# Design review: a helical minibinder for a TonB family protein

The target is a TonB family protein from Gallaecimonas pentaromativorans, and the binder is a 74-residue minibinder. Everything below, structures and outcomes alike, is computed by a structure prediction model rather than measured, and real binding may differ.

Target sequence: MSALLPLLFSINIYADVAVSYPQTANPAWVHDTTKMVPYPLEMAKSQITGCAVYQVDIDQDGNTTAVRLVSAAPKAAAFAAATKALKTWHWQPSSAASQAGSQWVRMDFCLSQTGNDAVKKQCAIQSQISCQAKG

Starting binder sequence: SDSDRQIYQVKQLLKALLEEAKEKGDKEKQKEIRRLQRELRHIKRLNKEGTPEAIREMRKEMEEVKKGLKKALK

Here is the predicted structure of the unmutated complex.
Amino acid sequence: MSALLPLLFSINIYADVAVSYPQTANPAWVHDTTKMVPYPLEMAKSQITGCAVYQVDIDQDGNTTAVRLVSAAPKAAAFAAATKALKTWHWQPSSAASQAGSQWVRMDFCLSQTGNDAVKKQCAIQSQISCQAKG
Amino acid sequence: SDSDRQIYQVKQLLKALLEEAKEKGDKEKQKEIRRLQRELRHIKRLNKEGTPEAIREMRKEMEEVKKGLKKALK
Repeated sequence: MSALLPLLFSINIYADVAVSYPQTANPAWVHDTTKMVPYPLEMAKSQITGCAVYQVDIDQDGNTTAVRLVSAAPKAAAFAAATKALKTWHWQPSSAASQAGSQWVRMDFCLSQTGNDAVKKQCAIQSQISCQAKG
Repeated sequence: SDSDRQIYQVKQLLKALLEEAKEKGDKEKQKEIRRLQRELRHIKRLNKEGTPEAIREMRKEMEEVKKGLKKALK
């Protein structure tokens, strides 16, 4: 009996969602780090992990006005729930000079059955890898 | 804190699961989810209390809530 089959039916419930700003040293808009990003329900049910890179349009008030998925791993379809959630985000200006515009946002979604330290480490490692589908 | 992270994510998943169960009219699942939500509120109080005894009990109860959450996600 292969040990792989029991692992395929396990539900990992330690969850982390990490937000980063690729190729942007000083993003004009940042997420509110005092609030954790909830793991989307449909992704938790399907045990989907991975990453998505978005281009987001943000108005002068910090409201998201458009979301365009730029890349994803393992595939774009896996992140439909995350994309829907991102469309509702309100952003914090990083300075008084911040203005409406577009910027890059990366989200990393990680699950573990081991613990919070393991899931945080998993997302830290994952966030260092290019967010592109591969074979 | 790590406990705050666990409590938050479990809370959000239970909230979403309850809304799904309401949309499906699944009364038994709604009842079970509400029970888990009550247990999570007790866990939050124990976490806030913060004594070693409270934290030990909080961790024990969180494992039971996690078991219920795993079942509800299936």

## The site

The binder lays its first and third helices across a mixed surface. On the target, this comprises a loop at Ser10 to Ile13, a strand from Tyr14 to Ala18, a second loop at Met36 to Tyr39, a short helix around Leu41 to Lys45, and the pair Asn116 and Lys120.

In the starting design, the binder's helix 1 covers most of this. Asp2 and Gln6 sit by target Asn116, Arg5 pairs with Asp16, Tyr8 and Gln9 reach the Met36 to Tyr39 loop, and Leu13 and Leu17 pack on Leu41. Helix 3 covers the Ile11 to Tyr14 stretch through Lys66, Leu69 and Lys70.

## Helix 3 beside Tyr14, and the middle of helix 1

The first round makes two replacements, Lys44Glu + Lys66Glu. Within the binder, this change is predicted to increase affinity for the target, and both are carried forward. Residue 44, on helix 2, has no steady target contact before or after. On helix 3, Lys66 packs on target Ile13 and Tyr14 and hydrogen-bonds to Tyr14; Glu66 keeps the hydrogen bond and the Ile13 packing. These contacts do not explain the gain.

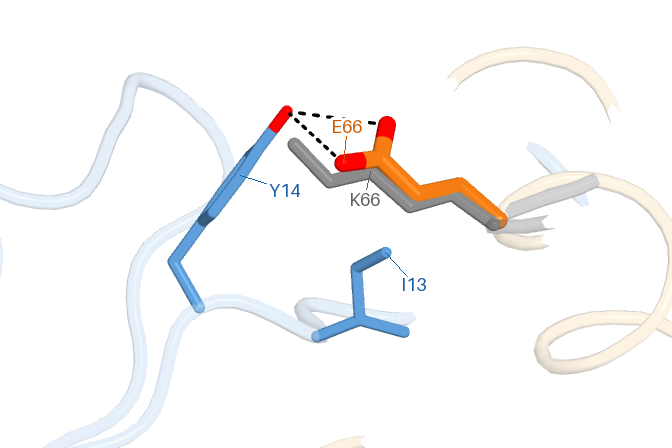
Lys66Glu beside target Ile13 and Tyr14, with the old side chain gray, the new one orange and the target's residues blue. Dashes in these pictures mark polar contacts in a single prediction; some don't hold up in repeat predictions, and the text doesn't count them.

The next round combines Gln9Val + Leu73Arg. The pair appears, in the model, to impair binding severely, so the best design so far stands. Gln9 packs on target Ala15 and Pro38, and its side chain hydrogen-bonds to the backbone of Val37 and Tyr39. Leu73 lies loosely near Ile13, Leu41 and Lys45. The variant has no reliable predicted pose, but valine's side chain cannot make hydrogen bonds, which probably contributes.

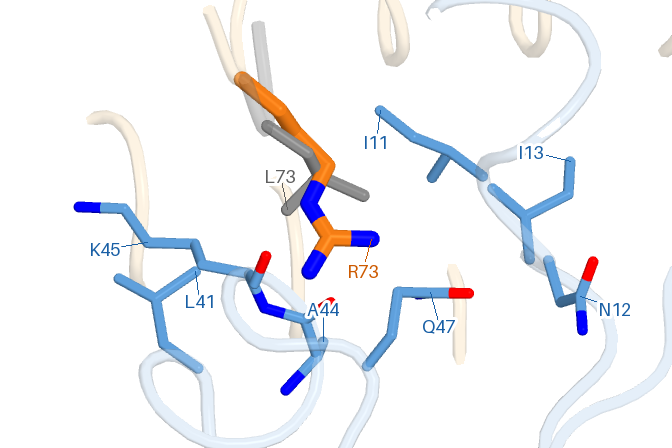
Leu73Arg laid onto the earlier design's pose, near target Ile13, Leu41, Ala44 and Lys45.

Tyr8Asn + Leu69Ser follows. Compared with the best design so far, it is predicted to produce far looser binding and is dropped. Tyr8 packs on target Met36 and Pro38 and hydrogen-bonds to the Met36 backbone, while Leu69 packs on Ile13. No trustworthy pose emerges for the variant. A likely reason is that both replacements put smaller, more polar side chains against largely hydrophobic neighbors.

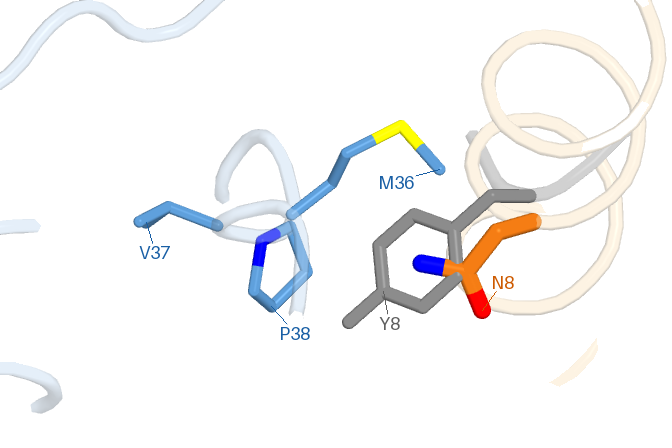
Tyr8Asn laid onto the earlier design's pose, near target Met36, Val37 and Pro38.

Another round tries Arg5Tyr + Lys70Glu. When it is applied, contact with the target should weaken greatly, and the best design so far is kept. Arg5 forms a salt bridge with target Asp16 and packs on Met36; Tyr5 retains only the Met36 packing. Glu70 packs on Ile11 and Ile13 and hydrogen-bonds to the Ile11 backbone, where Lys70 only packed on Ile13. Losing the positive charge opposite Asp16 is the likelier problem.

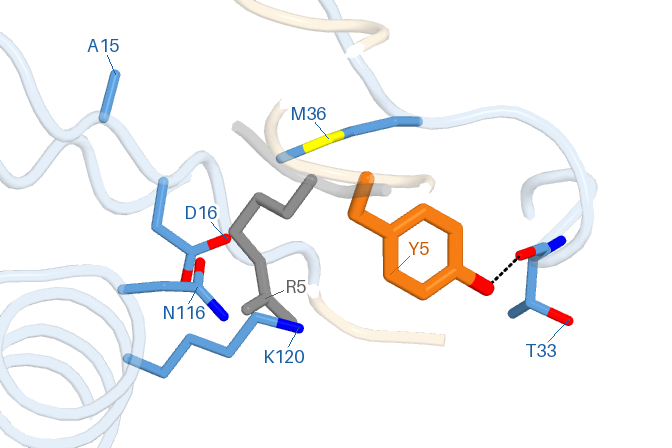
Arg5Tyr near target Asp16, Met36 and Lys120.

## The Asn116 corner and the Ile11 to Ile13 loop

Gln12Met + Glu66Arg comes next. With it applied, binding to the target is presumably enhanced, and both replacements join the best design so far. Met12 packs on target Pro38, as Gln12 did. Arg66 packs on Asn12 and Tyr14 and hydrogen-bonds to the Ile13 backbone, replacing Glu66's bond to Tyr14. Elsewhere, Asp2 gains a salt bridge with Lys120, and Gln6 a hydrogen bond to the Ala15 backbone. The fuller set of polar contacts may explain the gain, though the two replacements cannot be separated.

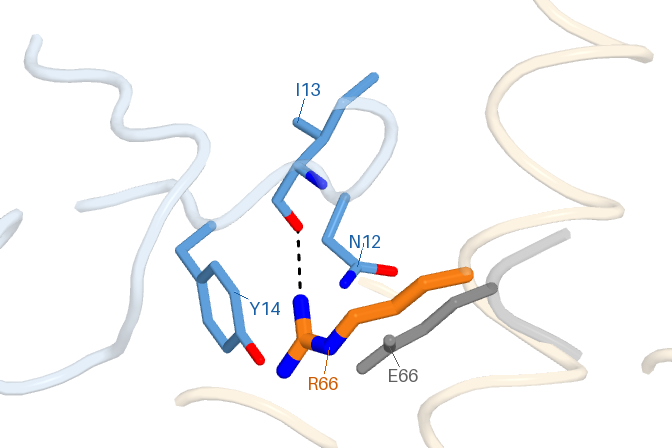
Glu66Arg near target Asn12, Ile13 and Tyr14.

The round with Arg5Ala + Glu20Arg + Lys70Asn, applied to this binder, is predicted to yield a much looser binder of the target; none is kept. Ala5 loses the salt bridge with target Asp16. Arg20 pairs with Glu42 where Glu20 had paired with Lys45, and Asn70 packs on Ile11 as well as Ile13. Since the other two sites keep or exchange contacts, the missing charge at position 5 is a plausible cause, as it was with tyrosine there.

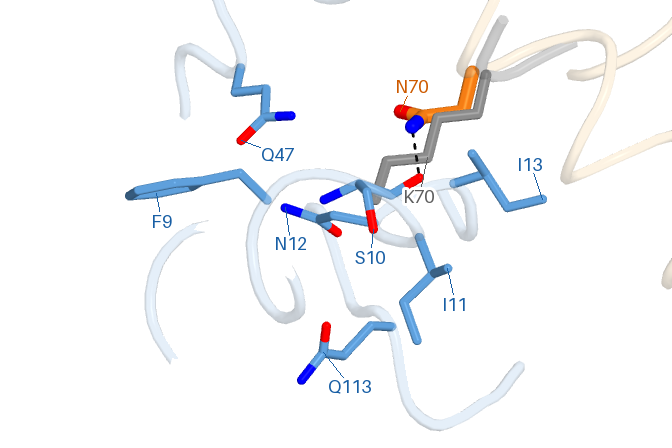
Lys70Asn near target Ile11, Asn12 and Ile13.

Asp2Ser + Gln6Val + Glu63Phe is then tested. Within the binder, this change is predicted to decrease affinity for the target, and it is not carried forward. Ser2 keeps only a backbone hydrogen bond to target Asn116, giving up Asp2's salt bridge with Lys120. Val6 still packs on Tyr14 and Asn116 but loses Gln6's hydrogen bonds to Asn116 and the Ala15 backbone. Phe63 gains packing on Leu8. The lost polar contacts probably outweigh that gain.

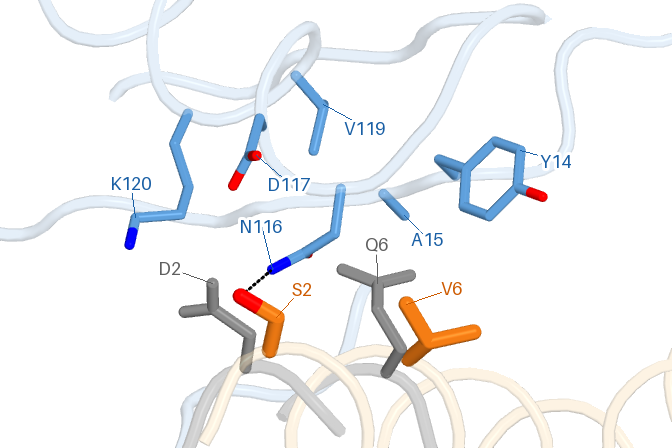
Gln6Val and Asp2Ser near target Tyr14, Asn116 and Lys120.

Asp2His + Leu73Lys appears, again by prediction, to impair binding severely, so the best design so far is unchanged. Asp2 holds target Asn116 and Lys120, and Leu73 lies loosely against Ile13, Leu41, Ala44 and Lys45. The variant's pose is too uncertain to show new contacts. One likely difficulty is that Lys73 brings a positive charge towards Lys45.

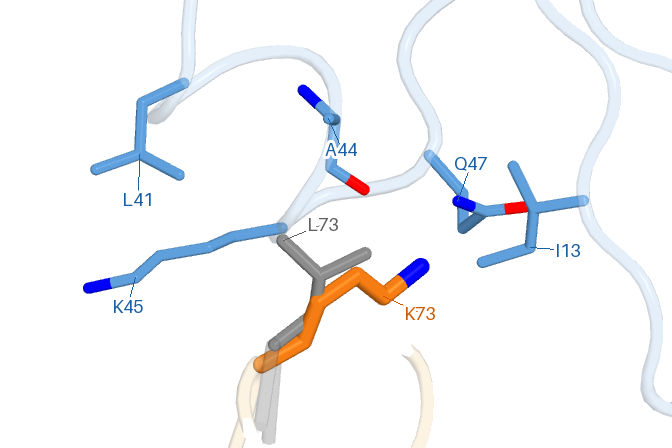
Leu73Lys laid onto the earlier design's pose, near target Ile13, Leu41, Ala44 and Lys45.

With Gln6Phe + Lys70Leu, the model expects looser binding than in the best design so far, and neither replacement is kept. Phe6 packs on target Ile13 and Tyr14 but loses Gln6's hydrogen bonds to Asn116 and the Ala15 backbone. Leu70 packs on Ile11 rather than Ile13. As with valine at position 6, a hydrophobic side chain probably cannot replace what glutamine does there.

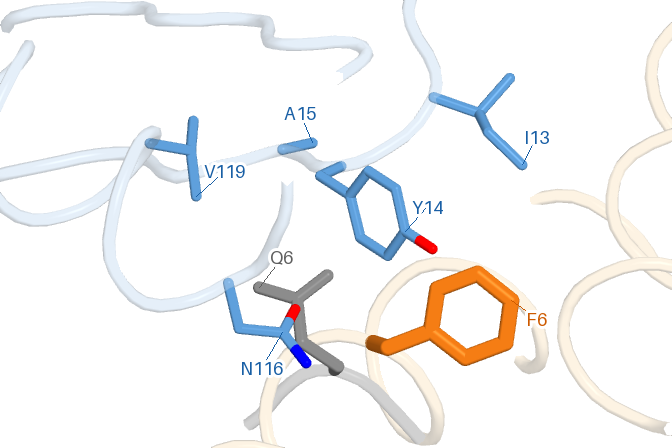
Gln6Phe near target Ile13, Tyr14, Ala15 and Asn116.

## From the Ile13 loop to the Leu41 helix

Ser3Thr + Ala16Ser + Lys70Val is the next combination. When it is applied, contact with the target should strengthen, and all three replacements are carried forward. Residue 3 has no steady target contact, and Ser16 packs on target Leu41 just as Ala16 did. Val70 packs on Ile11, Asn12 and Ile13, where Lys70 reached only Ile13. A compact hydrophobic side chain plausibly suits this loop, but the round does not isolate it.

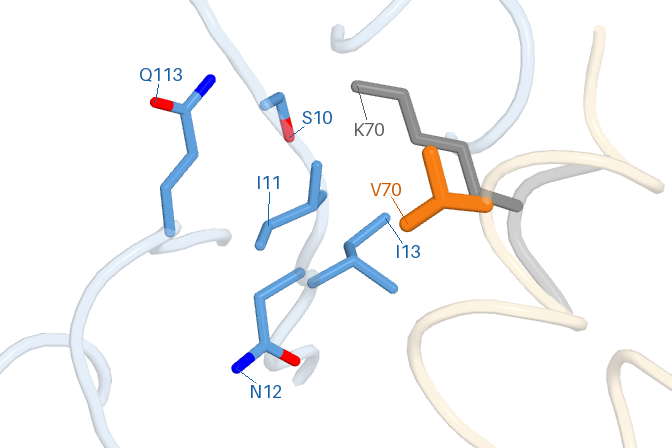
Lys70Val near target Ile11, Asn12 and Ile13.

Gln9Met + Arg66Gln follows. With it applied, binding to the target is presumably much reduced, and the best design so far stays. Met9 packs on target Ala15, Pro38 and Tyr39 but loses the hydrogen bonds to the backbone of Val37 and Tyr39. Gln66 still bonds to the Ile13 backbone. Arg5 also loses its bond to the Val17 backbone. More packing at position 9 apparently does not make up for the lost polar contacts.

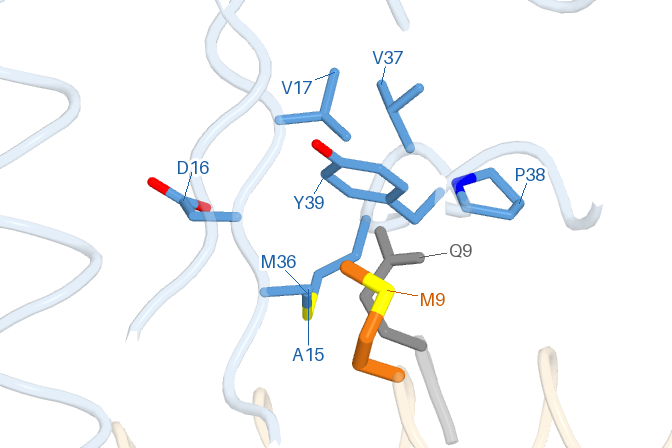
Gln9Met near target Ala15, Val37, Pro38 and Tyr39.

Leu13Val + Leu73Ile, applied to this binder, is predicted to yield a far looser binder of the target and is set aside. Leu13 packs on target Leu41 and Ala44, whereas Val13 only grazes Leu41. Ile73 keeps Ala44 and Lys45 but loses Ile13, which Leu69 also releases. The shorter side chain at position 13 probably fills the Leu41 patch less well.

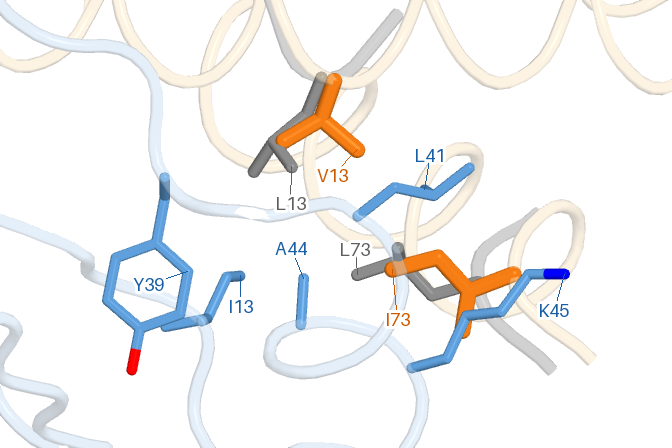
Leu73Ile and Leu13Val near target Ile13, Leu41, Ala44 and Lys45.

The following round is Leu13Phe + Ser16Glu + Gly68Glu. Within the binder, this change is predicted to decrease affinity for the target, so nothing is carried forward. Phe13 adds packing on target Ala15 and Tyr39 to that on Leu41 and Ala44. Glu16 still packs on Leu41, and residue 68 has no steady contact. Meanwhile Asp2 loses its contacts with Asn116, and Arg5 its bond to the Val17 backbone. The bulkier Phe13 may gain its packing at their expense.

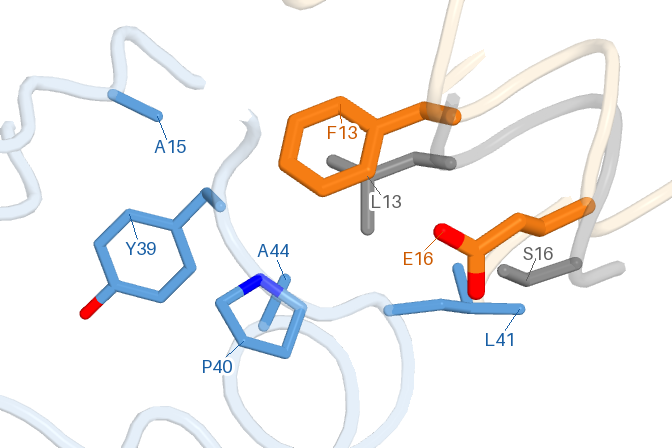
Leu13Phe and Ser16Glu near target Ala15, Tyr39, Leu41 and Ala44.

## The helix 3 end and its neighbors

Asp4Ala + Leu73Gln appears, in the prediction, to impair binding severely, leaving the best design so far in place. Asp4 makes only marginal contact with target Met36, whereas Leu73 packs on Ile13, Ala44 and Lys45. No dependable pose is available for the variant. Putting a polar side chain where Leu73 packs is the more likely fault.

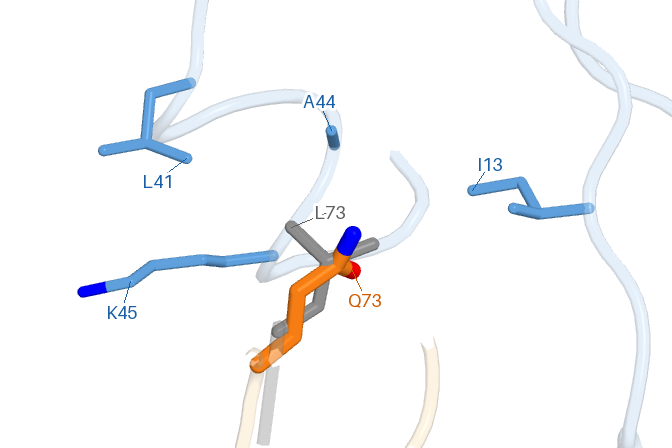
Leu73Gln laid onto the earlier design's pose, near target Ile13, Leu41, Ala44 and Lys45.

Glu20Ala + Leu69Ala + Val70Lys, compared with the best design so far, is predicted to produce far looser binding and is rejected. Glu20 forms a salt bridge with target Lys45, Leu69 packs on Ile13, and Val70 packs on Ile11, Asn12 and Ile13. The variant's placement is unreliable, but alanine at 20 cannot form a salt bridge and alanine at 69 offers less hydrophobic surface, so both may contribute.

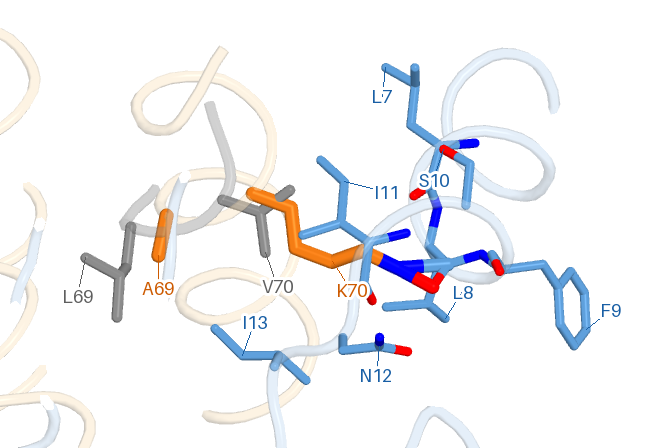
Val70Lys and Leu69Ala near target Ile11, Asn12 and Ile13.

Ser16His + Glu20Thr + Leu73His is tried next. When it is applied, contact with the target should weaken greatly, and no replacement is kept. Ser16 packs on target Leu41, Glu20 pairs with Lys45, and Leu73 packs on Ile13, Ala44 and Lys45. Again the pose is too uncertain to compare contacts. Threonine's lack of charge rules out the salt bridge with Lys45, a plausible part of the loss.

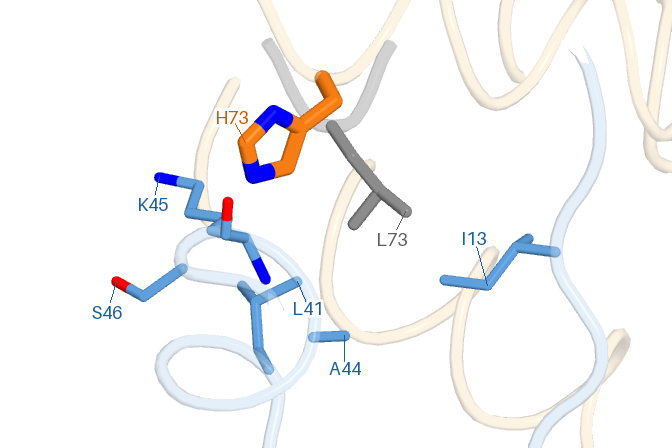
Leu73His laid onto the earlier design's pose, near target Ile13, Leu41, Ala44 and Lys45.

In the round with Gln9Tyr + Val70Asn + Leu73Tyr, binding to the target is presumably much reduced, and the best design so far is retained. Tyr9 hydrogen-bonds to target Asp16 and the Val17 backbone, but not to Val37 or Tyr39. Asn70 bonds to the Ile11 backbone yet no longer packs on Asn12 or Ile13. Tyr73 contacts Leu41, Ala44 and Lys45 but not Ile13, which Leu69 also leaves. The shrunken hydrophobic contact around Ile13 probably matters.

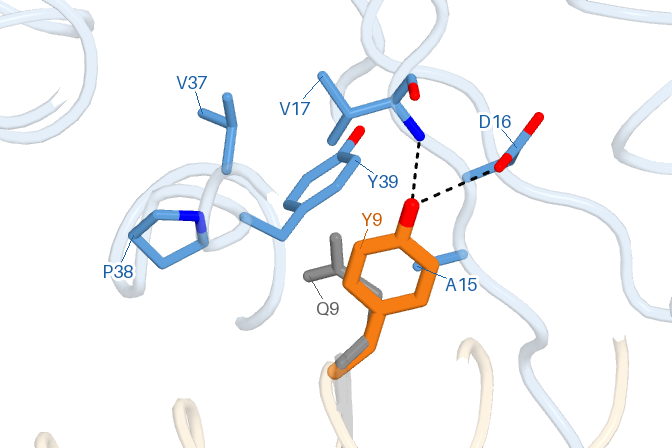
Gln9Tyr near target Ala15, Asp16, Val17, Val37 and Tyr39.

## The overall best design

The overall best is the design reached with Ser3Thr + Ala16Ser + Lys70Val. Relative to the start it carries Ser3Thr, Gln12Met, Ala16Ser, Lys44Glu, Lys66Arg and Val70 in place of Lys70, and it is predicted to bind far more strongly.

Final binder sequence: SDTDRQIYQVKMLLKSLLEEAKEKGDKEKQKEIRRLQRELRHIERLNKEGTPEAIREMRKEMEEVRKGLVKALK

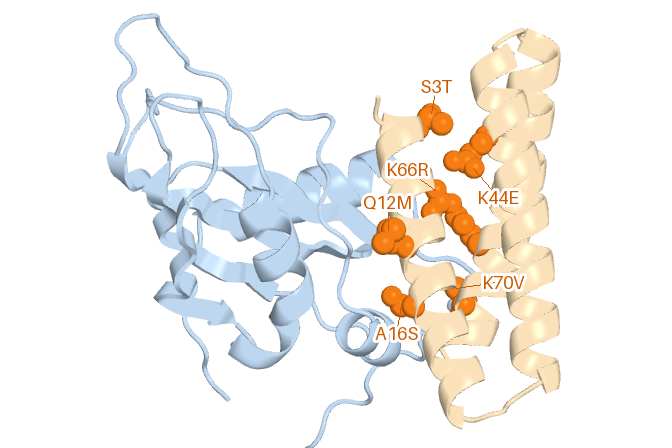
The whole final complex, target pale blue and binder pale orange, with the side chains that differ from the start as orange spheres.

## What this target wants from a binder

The predictions favor a helix 1 that mixes polar and hydrophobic side chains. Asp2 and Gln6 serve target Asn116 and Lys120, and the replacements tried there (serine or histidine at 2, valine or phenylalanine at 6) all come out weaker. Arg5 answers Asp16; tyrosine and alanine both give up that salt bridge. Gln9 grips the backbone of Val37 and Tyr39, which valine, methionine and tyrosine do not replace. Tyr8 belongs against Met36 and Pro38, and Leu13 against Leu41 and Ala44, where neither valine nor phenylalanine does as well. Glu20 faces Lys45, and its replacements all sit in much weaker variants.

On helix 3, the predictions favor hydrophobic side chains around Ile13: leucine at 69 and 73, and valine at 70. Position 73 looks especially demanding, since charged, polar, aromatic and even isoleucine replacements all accompany large losses. Position 66 is more forgiving, as glutamate and then arginine both appear in improved designs.

These lessons are provisional. Every round combined replacements, so no position has been tested alone. What the predictions advise avoiding is trading helix 1's polar contacts for extra packing, or placing polar or charged groups at positions 69 and 73.